# Reading an antibody interface, one mutation at a time: a DUF1858 domain-containing protein

The target is a DUF1858 domain-containing protein from Bacillota. All structures and outcomes below come from a computer model's predictions; no assay has tested any of them.

Target sequence: MAKLLDLNLTILELTTTYPELVSVLKDLGFEKITDPRIIQTAGRIMTIPKGCRIRKISMETVKQTCIDHGFTIIEEG

Starting antibody, heavy and light variable domains: VH: EVQLQESGPGLVKPSQSLSLTCTVTGYSITGRSLWNWLRQLPGNKLEWMGYINYEGDINYNPSLKRRISITRDTSKNQFFLQLNSVTTEDTATYYCARRDLLKPTGLDYWGQGTSVTVSS VL: DIQMTQTTSSLSASLGDRVTISCRASQDISGVLNWYQQKPDGTVKLLIYYANNLHSGVPSRFSGSGSGTDYSLTISNLDQDDIATYFCQQDLKRPSTFGGGTKLEIK

Computed backbone of the complex, before any changes:
Amino acid sequence: MAKLLDLNLTILELTTTYPELVSVLKDLGFEKITDPRIIQTAGRIMTIPKGCRIRKISMETVKQTCIDHGFTIIEEG
Amino acid sequence: EVQLQESGPGLVKPSQSLSLTCTVTGYSITGRSLWNWLRQLPGNKLEWMGYINYEGDINYNPSLKRRISITRDTSKNQFFLQLNSVTTEDTATYYCARRDLLKPTGLDYWGQGTSVTVSS
Amino acid sequence: DIQMTQTTSSLSASLGDRVTISCRASQDISGVLNWYQQKPDGTVKLLIYYANNLHSGVPSRFSGSGSGTDYSLTISNLDQDDIATYFCQQDLKRPSTFGGGTKLEIK
Repeated sequence: MAKLLDLNLTILELTTTYPELVSVLKDLGFEKITDPRIIQTAGRIMTIPKGCRIRKISMETVKQTCIDHGFTIIEEG
Repeated sequence: EVQLQESGPGLVKPSQSLSLTCTVTGYSITGRSLWNWLRQLPGNKLEWMGYINYEGDINYNPSLKRRISITRDTSKNQFFLQLNSVTTEDTATYYCARRDLLKPTGLDYWGQGTSVTVSS
Repeated sequence: DIQMTQTTSSLSASLGDRVTISCRASQDISGVLNWYQQKPDGTVKLLIYYANNLHSGVPSRFSGSGSGTDYSLTISNLDQDDIATYFCQQDLKRPSTFGGGTKLEIK
């Protein structure tokens, strides 16, 4: 059973479906993602690609780490 | 009920630009959706061309990247396709279509399609 | 790009039949495959999303199956309204790509 990480979805949507993603994204540089206030506000509009651009985190590193944790990446588009 | 409708000229001369409008009713284009352009070339060749999302961000098929532009006018609830430097190989039926992001599926609403011929 | 292949371009069947339309991807698409119906007038409707989920309003005689690279659309109790061309689409990797279509005719 594949875990589908759709990069068009918001961080709130993805972490609600896959709670384990919170710790994965924190370790990748999304440090404020563990704060429920941030997830319930910025997380409603932020996507992983947007967050990577803003915080200058490698999108390829994020994709590979998520793949290593059993996710299948659905690309934007 | 969400409805999409394509409009624009059905005949375009080679080397000119093809311009199409998709008019959306029943849902705001600033709602959580992707607003796509597709075309069907001769031989049932469906091709995804690109989209503009609910925030105005764009993604294009790399095969068209140098020639395509997708824009929108949120006040008219419309989004637009411009394809530059057309050739007869751009003769196709053009569709606009929506992908919902609130309950993601495939392309759940399509326009009726508009035929565009590129000819001298 | 991921190539989508529908090896049967045309299929003829009788009313009431069960037909199966095949679609193969050039690499694993993990079930991120949709099916569309294009009527002769050019109108297109979503039938199945993510391999086996029936879209709202689509009759239950349509069903989808498959995994990995091999997928199928099954139409049971074939009806006159099912005269159409059926396309598969992978939506896992950009650019999203479509099969060449299978035209269904009814005798």

## 1. Heavy-chain p.Arg99Glu

The first variant changes heavy-chain Arg99, in CDR-H3, to glutamate, and is predicted to be strongly damaging. Residues are numbered sequentially along each chain. In the starting design, which is the current lead, Arg99 forms a salt bridge with target Asp6. With Glu99 the model no longer settles on a reliable placement. The likely reason is charge: an acid facing Asp6 should repel where arginine attracts. The starting design remains the current lead.

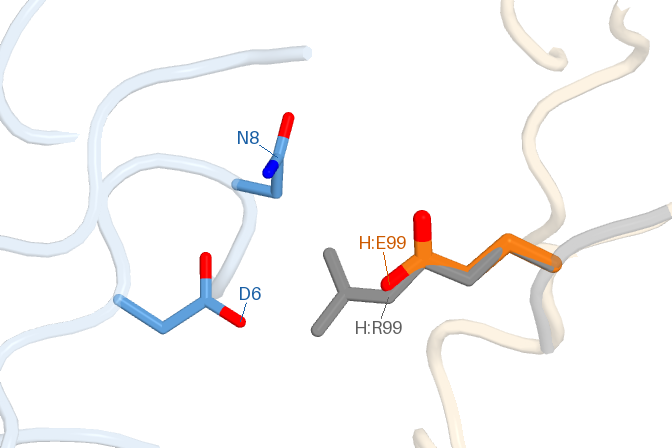
Heavy-chain p.Arg99Glu laid onto the earlier design's pose, with the old side chain in gray, the new one in orange and target residues Asp6 and Asn8 in blue. Here and below, any dashes link polar atoms that lie close in one sampled model; only those that persist from model to model count as bonds in the text.

## 2. Heavy-chain p.Glu55Asp/p.Leu102Arg with light-chain p.Leu92Thr

These three mutations fall in CDR-H2, CDR-H3 and CDR-L3, and together they are predicted to be tolerated, with no real change. Asp55 keeps the salt bridge that Glu55 makes with target Lys50, as expected when one acid replaces another. Residue 102 has no lasting target contact as leucine or as arginine. Light-chain Leu92 sits against target Ile74 and pairs backbone to backbone with Glu75; Thr92 instead uses its side chain to hydrogen-bond the backbone of Ile73. Light-chain Tyr50 now covers Ile74. The variant is not carried forward.

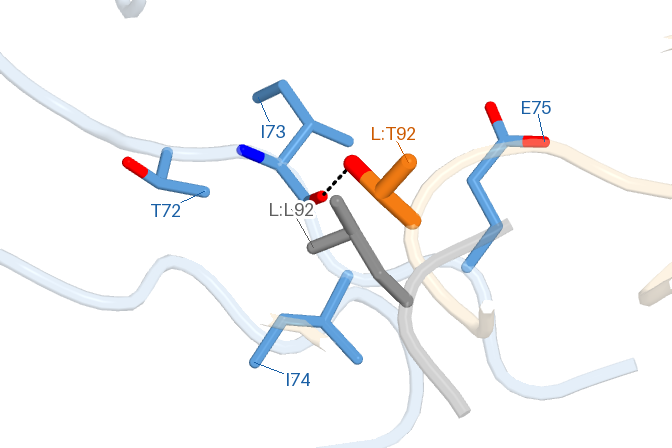
Light-chain p.Leu92Thr within the triple variant, shown with target residues Thr72, Ile73, Ile74 and Glu75.

## 3. Light-chain p.Leu92Thr

Made alone on the starting design, this CDR-L3 mutation is predicted to be harmless, again about level with the current lead. Thr92 gives up leucine's contact with target Ile74 but keeps the backbone pairing with Glu75, and its side chain gains a hydrogen bond to the backbone of Ile73. Light-chain Tyr50 moves onto Ile74, while heavy-chain Leu34 and Arg99 both touch Glu76. Perhaps the new polar contact, with Tyr50's help, offsets the lost greasy one. The lead does not change.

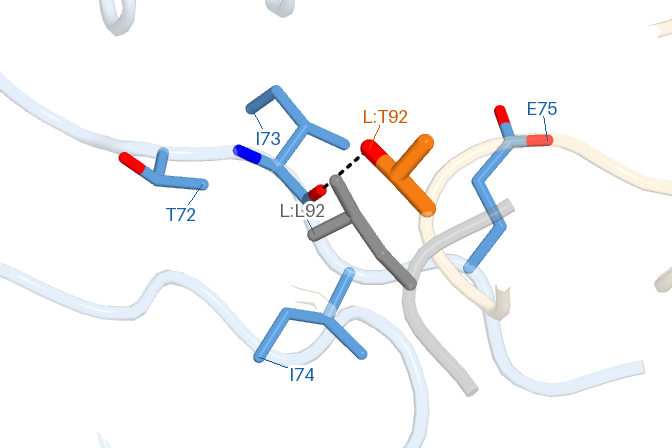
Light-chain p.Leu92Thr as a single mutation, shown with target residues Thr72, Ile73, Ile74 and Glu75.

## 4. Heavy-chain p.Leu34Glu

Replacing Leu34 of CDR-H1 with glutamate is predicted to be strongly harmful. In the current lead Leu34 makes only light contact with target Asn8, so little seems to be at stake. With Glu34, however, the predicted placement becomes unreliable. A plausible reading is that a charged side chain is costly where an oily one sat, even though the recorded contact is too slight to explain so large an effect by itself. The starting design still leads.

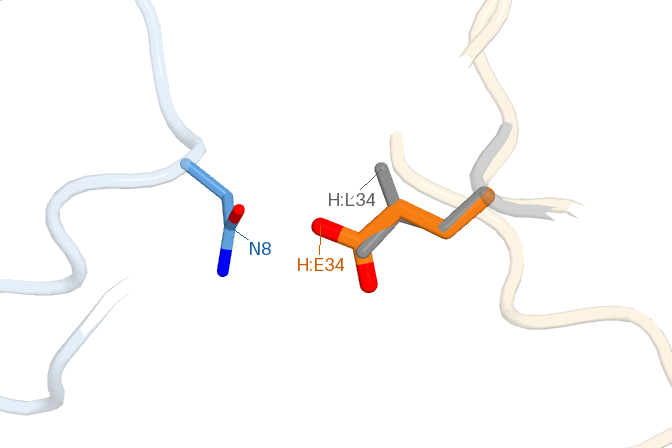
Heavy-chain p.Leu34Glu laid onto the earlier design's pose, shown with target residue Asn8.

## 5. Light-chain p.Asp91Ala

This CDR-L3 mutation swaps an acid for a small neutral residue, and it is predicted to be advantageous. Asp91 only grazes target Ile74 and Gly77. Ala91 rests against Glu76 instead. Because the target is acidic here, with Glu75 and Glu76 side by side, the benefit probably comes from removing a negative charge that had no partner. The variant becomes the current lead, and later mutations are built on it.

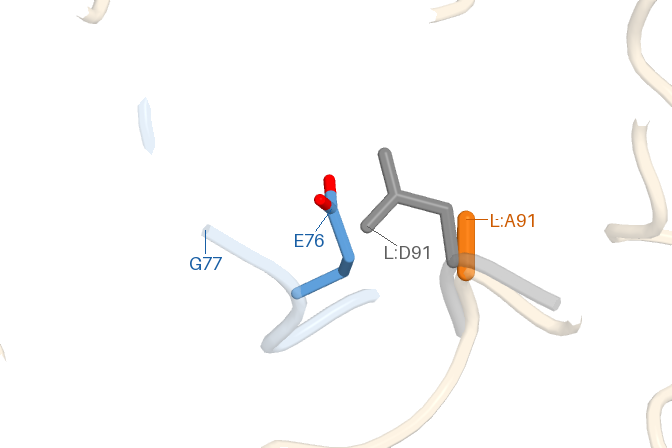
Light-chain p.Asp91Ala, shown with target residues Glu76 and Gly77.

## 6. Heavy-chain p.Arg32Lys/p.Tyr54Phe/p.Glu55Ala

One mutation in CDR-H1 and two in CDR-H2 are made together, and the set is predicted to be helpful. Lys32 keeps arginine's salt bridge with target Glu13 and also touches Thr10. Tyr54 had no lasting contact, whereas Phe54 lies against Thr10 and Ile45. Ala55 gives up the salt bridge from Glu55 to Lys50, but heavy-chain Asp57 now makes one with the same lysine. On the light chain, Tyr50 loses Leu4 and Leu92 loses a backbone pairing with Glu76. Greasier contact from Phe54 may contribute, but the trial cannot divide the credit. All three mutations join the current lead.

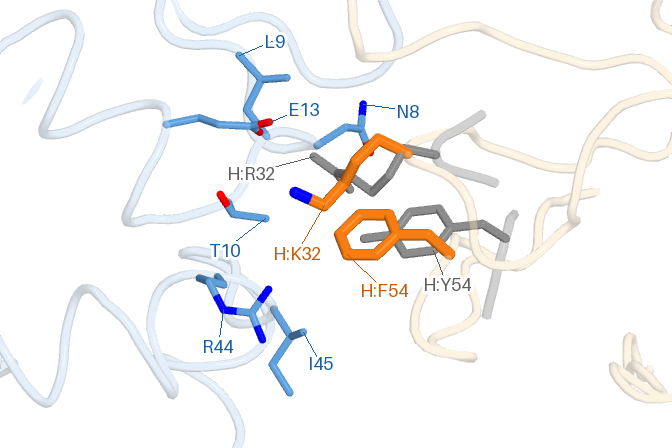
Heavy-chain p.Arg32Lys and p.Tyr54Phe, shown with target residues Asn8, Leu9, Thr10, Glu13, Arg44 and Ile45.

## 7. Light-chain p.Ala91Asn/p.Leu92Asn/p.Lys93Asn

Three neighboring CDR-L3 residues all become asparagine, a change predicted to be strongly damaging. Asn91 still pairs with the target backbone, now at Glu75, and still touches Glu76 and Gly77. Asn92 trades leucine's contact with Ile74 and its pairing with Glu75 for a side-chain hydrogen bond to the backbone of Ile73. Residue 93 makes only glancing contact either way, but the mutation removes a positive charge near Glu75 and Glu76, which may matter. Elsewhere, heavy-chain Phe54 loses Thr10. No single asparagine can be blamed, and the current lead stands.

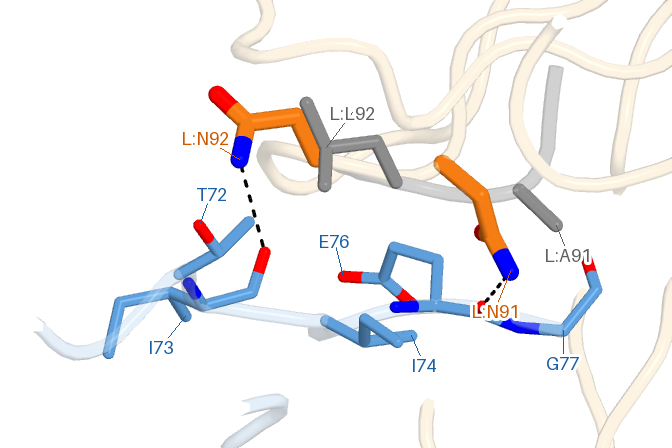
Light-chain p.Ala91Asn and p.Leu92Asn, shown with target residues Thr72, Ile73, Ile74, Glu76 and Gly77.

## 8. Heavy-chain p.Pro104Leu

Exchanging Pro104 of CDR-H3 for leucine is predicted to be advantageous. The proline has no lasting target contact, while Leu104 lies against target Leu9. Heavy-chain Arg99 also gains a side-chain hydrogen bond to the backbone of Gly77, though light-chain Ala91 loses its contact with Glu76. The simplest inference is that a larger, flexible greasy side chain reaches a greasy partner that proline did not. Leu104 is carried forward in the new current lead.

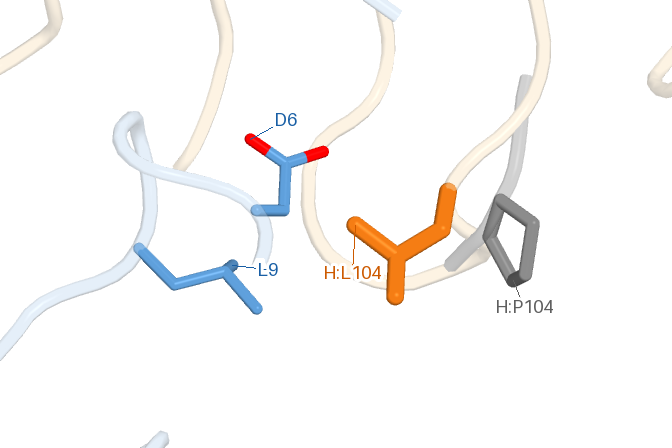
Heavy-chain p.Pro104Leu, shown with target residues Asp6 and Leu9.

## 9. Light-chain p.Arg94Tyr

Putting tyrosine at position 94 in CDR-L3 is predicted to be harmful. Arg94 bonds to target Glu75 in two ways, from its own backbone and from its side chain to the glutamate's backbone, and it also lies against Glu76. Tyr94 keeps the first bond and touches both glutamates, but the side-chain bond is gone. So is a hydrogen bond from light-chain Ser96 to Glu76. Losing a positive charge beside two acids is a likely part of the cost. The variant is set aside.

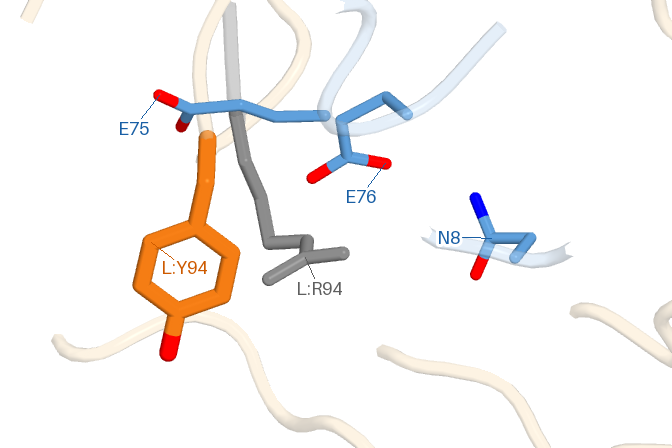
Light-chain p.Arg94Tyr, shown with target residues Asn8, Glu75 and Glu76.

## 10. Heavy-chain p.Lys32His with light-chain p.Ala91Tyr/p.Leu92Lys

This combination of one CDR-H1 and two CDR-L3 mutations is predicted to be damaging. His32 replaces lysine's salt bridge to target Glu13 with a hydrogen bond. Tyr91 reaches Ile74 and Glu76 but loses its backbone pairing with Gly77. Lys92 keeps the backbone pairing with Glu75 and loses leucine's contact with Ile74, where a charged side chain is probably a poorer match. Heavy-chain Arg99 also loses its bonds to the backbones of Glu76 and Gly77, and Leu104 loses Leu9. The separate contributions remain unknown, and the current lead is kept.

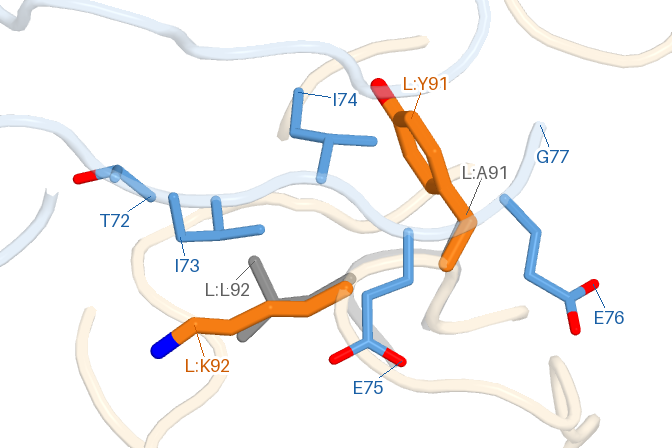
Light-chain p.Ala91Tyr and p.Leu92Lys, shown with target residues Thr72, Ile73, Ile74, Glu75, Glu76 and Gly77.

## 11. Light-chain p.Pro95Arg

Arginine in place of Pro95, in CDR-L3, is predicted to be strongly harmful. The proline only brushes target Glu76, and the model finds no dependable placement for the variant. Charge alone would suggest the opposite, since arginine should suit a glutamate. The much larger side chain may simply not fit, but the contacts do not settle the matter. Pro95 stays in the current lead.

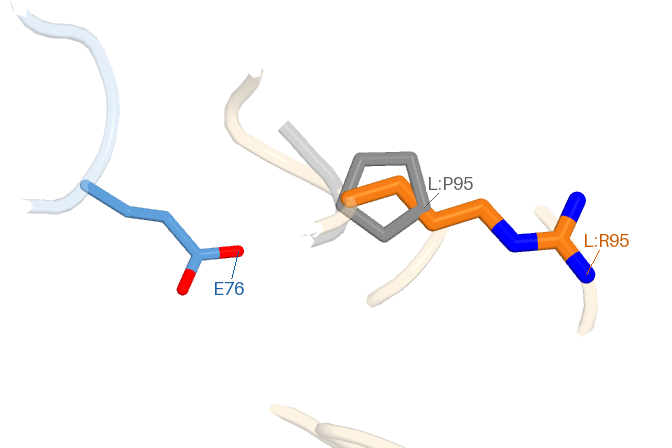
Light-chain p.Pro95Arg laid onto the earlier design's pose, shown with target residue Glu76.

## 12. Light-chain p.Ser96Lys

Lysine at position 96, also in CDR-L3, is predicted to be damaging. Ser96 hydrogen-bonds target Glu76 through both its backbone and its side chain. Lys96 forms a salt bridge with that same glutamate, but both hydrogen bonds disappear, and heavy-chain Arg99 loses its bond to the backbone of Gly77. It seems that one added charge pair does not repay the loss of several polar contacts. The serine is retained.

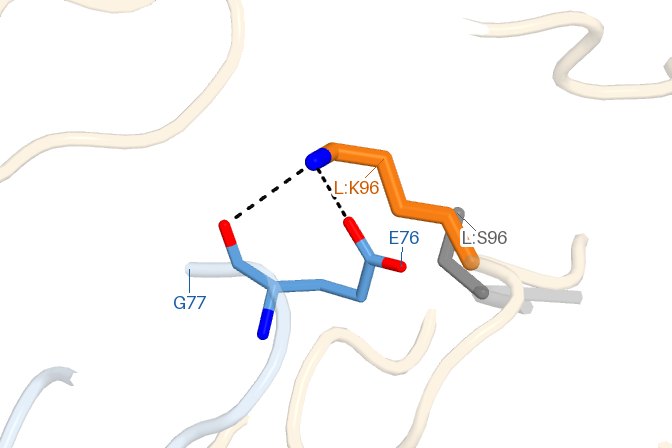
Light-chain p.Ser96Lys, shown with target residues Glu76 and Gly77.

## 13. Heavy-chain p.Leu104Thr

Changing Leu104 of CDR-H3 to threonine is predicted to be strongly harmful. Leu104 touches target Leu9; Thr104 has no lasting contact. Heavy-chain Arg99 also loses its bonds to the backbones of Glu76 and Gly77, and Asp57 loses some contact with Lys50. Heavy-chain Leu34 gains Gly77 and light-chain Lys93 gains a salt bridge with Glu75, evidently without compensating. A smaller, more polar side chain is likely a weak partner for Leu9. Leu104 remains in the lead.

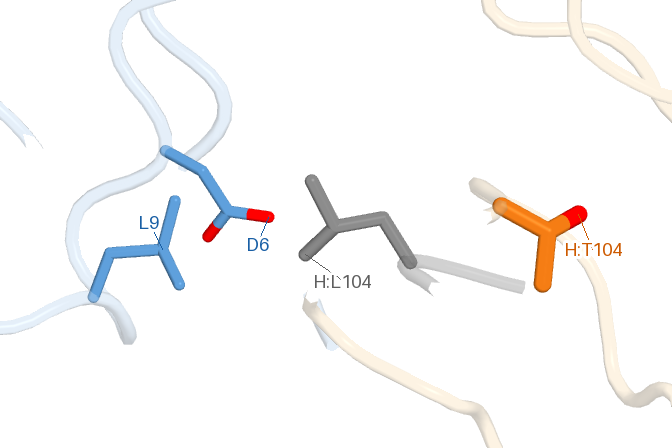
Heavy-chain p.Leu104Thr, shown with target residues Asp6 and Leu9.

## 14. Light-chain p.Lys93Tyr

Tyrosine for Lys93, in CDR-L3, is predicted to be strongly damaging. Either residue only skims target Glu75, so the direct contact hardly changes. Nearby, light-chain Tyr50 loses Gly77 and Arg94 loses Glu76. Removing a positive charge close to the acidic end of the target may contribute, but the contacts do not account for the size of the drop. The current lead is unchanged.

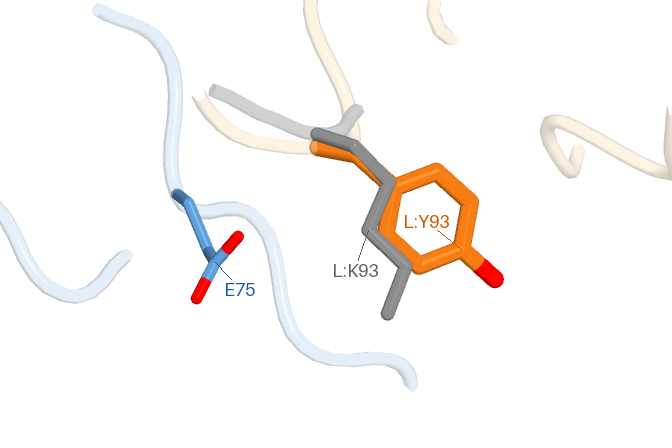
Light-chain p.Lys93Tyr, shown with target residue Glu75.

## 15. Heavy-chain p.Tyr51Glu/p.Arg99Ser/p.Leu101Asp

One CDR-H2 and two CDR-H3 residues change at once, and the result is predicted to be strongly harmful. In the current lead, Tyr51 hydrogen-bonds target Asn8, Arg99 bridges to Asp6 and bonds the backbones of Glu76 and Gly77, and Leu101 sits against Leu9. The variant has no trustworthy placement. Serine cannot supply arginine's charge, which probably hurts, but the three effects cannot be separated. The lead holds.

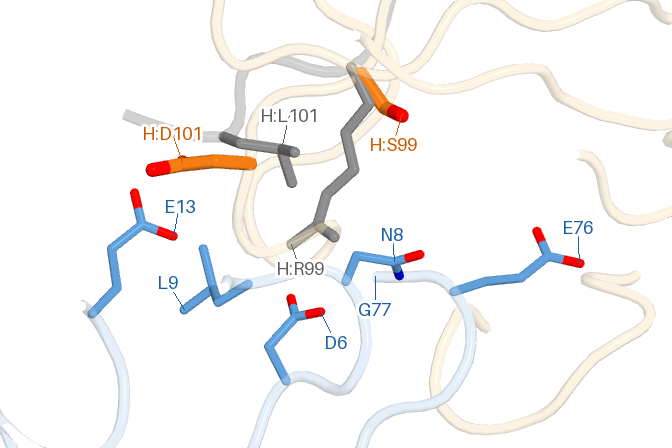
Heavy-chain p.Arg99Ser and p.Leu101Asp laid onto the earlier design's pose, shown with target residues Asp6, Asn8, Leu9, Glu13, Glu76 and Gly77.

## 16. Heavy-chain p.Leu101Trp with light-chain p.Arg94Tyr/p.Ser96His

These mutations, one in CDR-H3 and two in CDR-L3, are together predicted to be strongly damaging. They replace Leu101, which touches target Leu9, along with Arg94 and Ser96, which hold Glu75 and Glu76. Again the placement cannot be trusted. Arg94Tyr alone is predicted to be less harmful than this, so the other two mutations, or the combination, probably add to the damage. Tryptophan's bulk is one possible cause. The variant is not adopted.

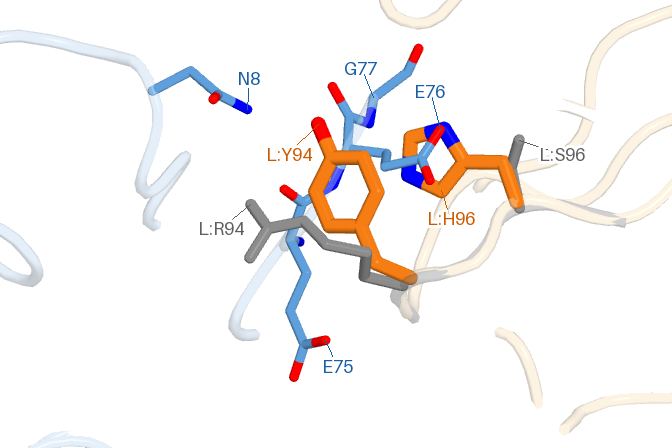
Light-chain p.Arg94Tyr and p.Ser96His laid onto the earlier design's pose, shown with target residues Asn8, Glu75, Glu76 and Gly77.

## The overall best design

The best design is the one from variant 8. It carries light-chain p.Asp91Ala and heavy-chain p.Arg32Lys/p.Tyr54Phe/p.Glu55Ala/p.Pro104Leu. Together these are predicted to be strongly advantageous over the start, and the model is confident of the interface.

Final antibody, heavy and light variable domains: VH: EVQLQESGPGLVKPSQSLSLTCTVTGYSITGKSLWNWLRQLPGNKLEWMGYINFAGDINYNPSLKRRISITRDTSKNQFFLQLNSVTTEDTATYYCARRDLLKLTGLDYWGQGTSVTVSS VL: DIQMTQTTSSLSASLGDRVTISCRASQDISGVLNWYQQKPDGTVKLLIYYANNLHSGVPSRFSGSGSGTDYSLTISNLDQDDIATYFCQQALKRPSTFGGGTKLEIK

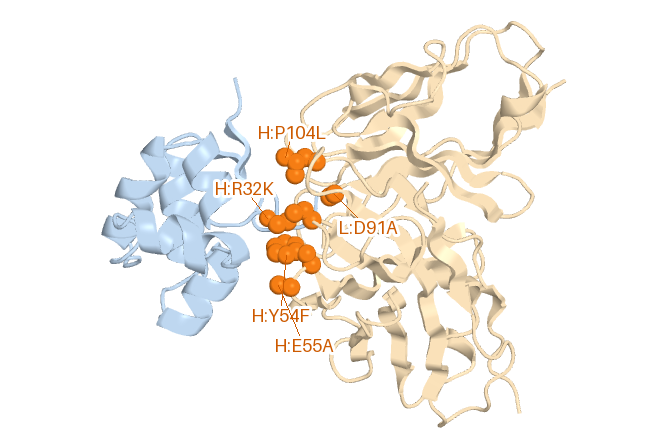
The whole final complex, with the target in pale blue, the binder in pale orange and the side chains that differ from the start as orange spheres.

## What this target wants from a binder

The predictions favor matching charge at both ends of the heavy-chain contact. Position 99 wants a positive side chain for target Asp6, and reversing its charge is the clearest thing to avoid. Position 32 works with arginine or lysine facing Glu13; histidine appeared only in a damaging combination. Lys50 wants an acid, which Asp57 can supply once Glu55 is gone.

Around Leu9, the predictions favor greasy side chains. Leucine at heavy-chain 104 does better than proline or threonine. Leu101 probably plays a similar part, although it was changed only alongside other residues. Leu34 should not become glutamate, and Phe54 is a reasonable partner for Thr10.

The light chain meets the target's acidic tail, Glu75 and Glu76. Here the predictions favor arginine at 94, lysine at 93 and a small, uncharged alanine rather than aspartate at 91. Extra positive charge is not automatically useful, however: Pro95 and Ser96 are both better left alone. Position 92 accepts leucine or threonine near Ile74, while asparagine and lysine there were tried only in damaging combinations. Light-chain Val32 and Tyr50 also touch Ile74, but neither was mutated, so their importance remains open.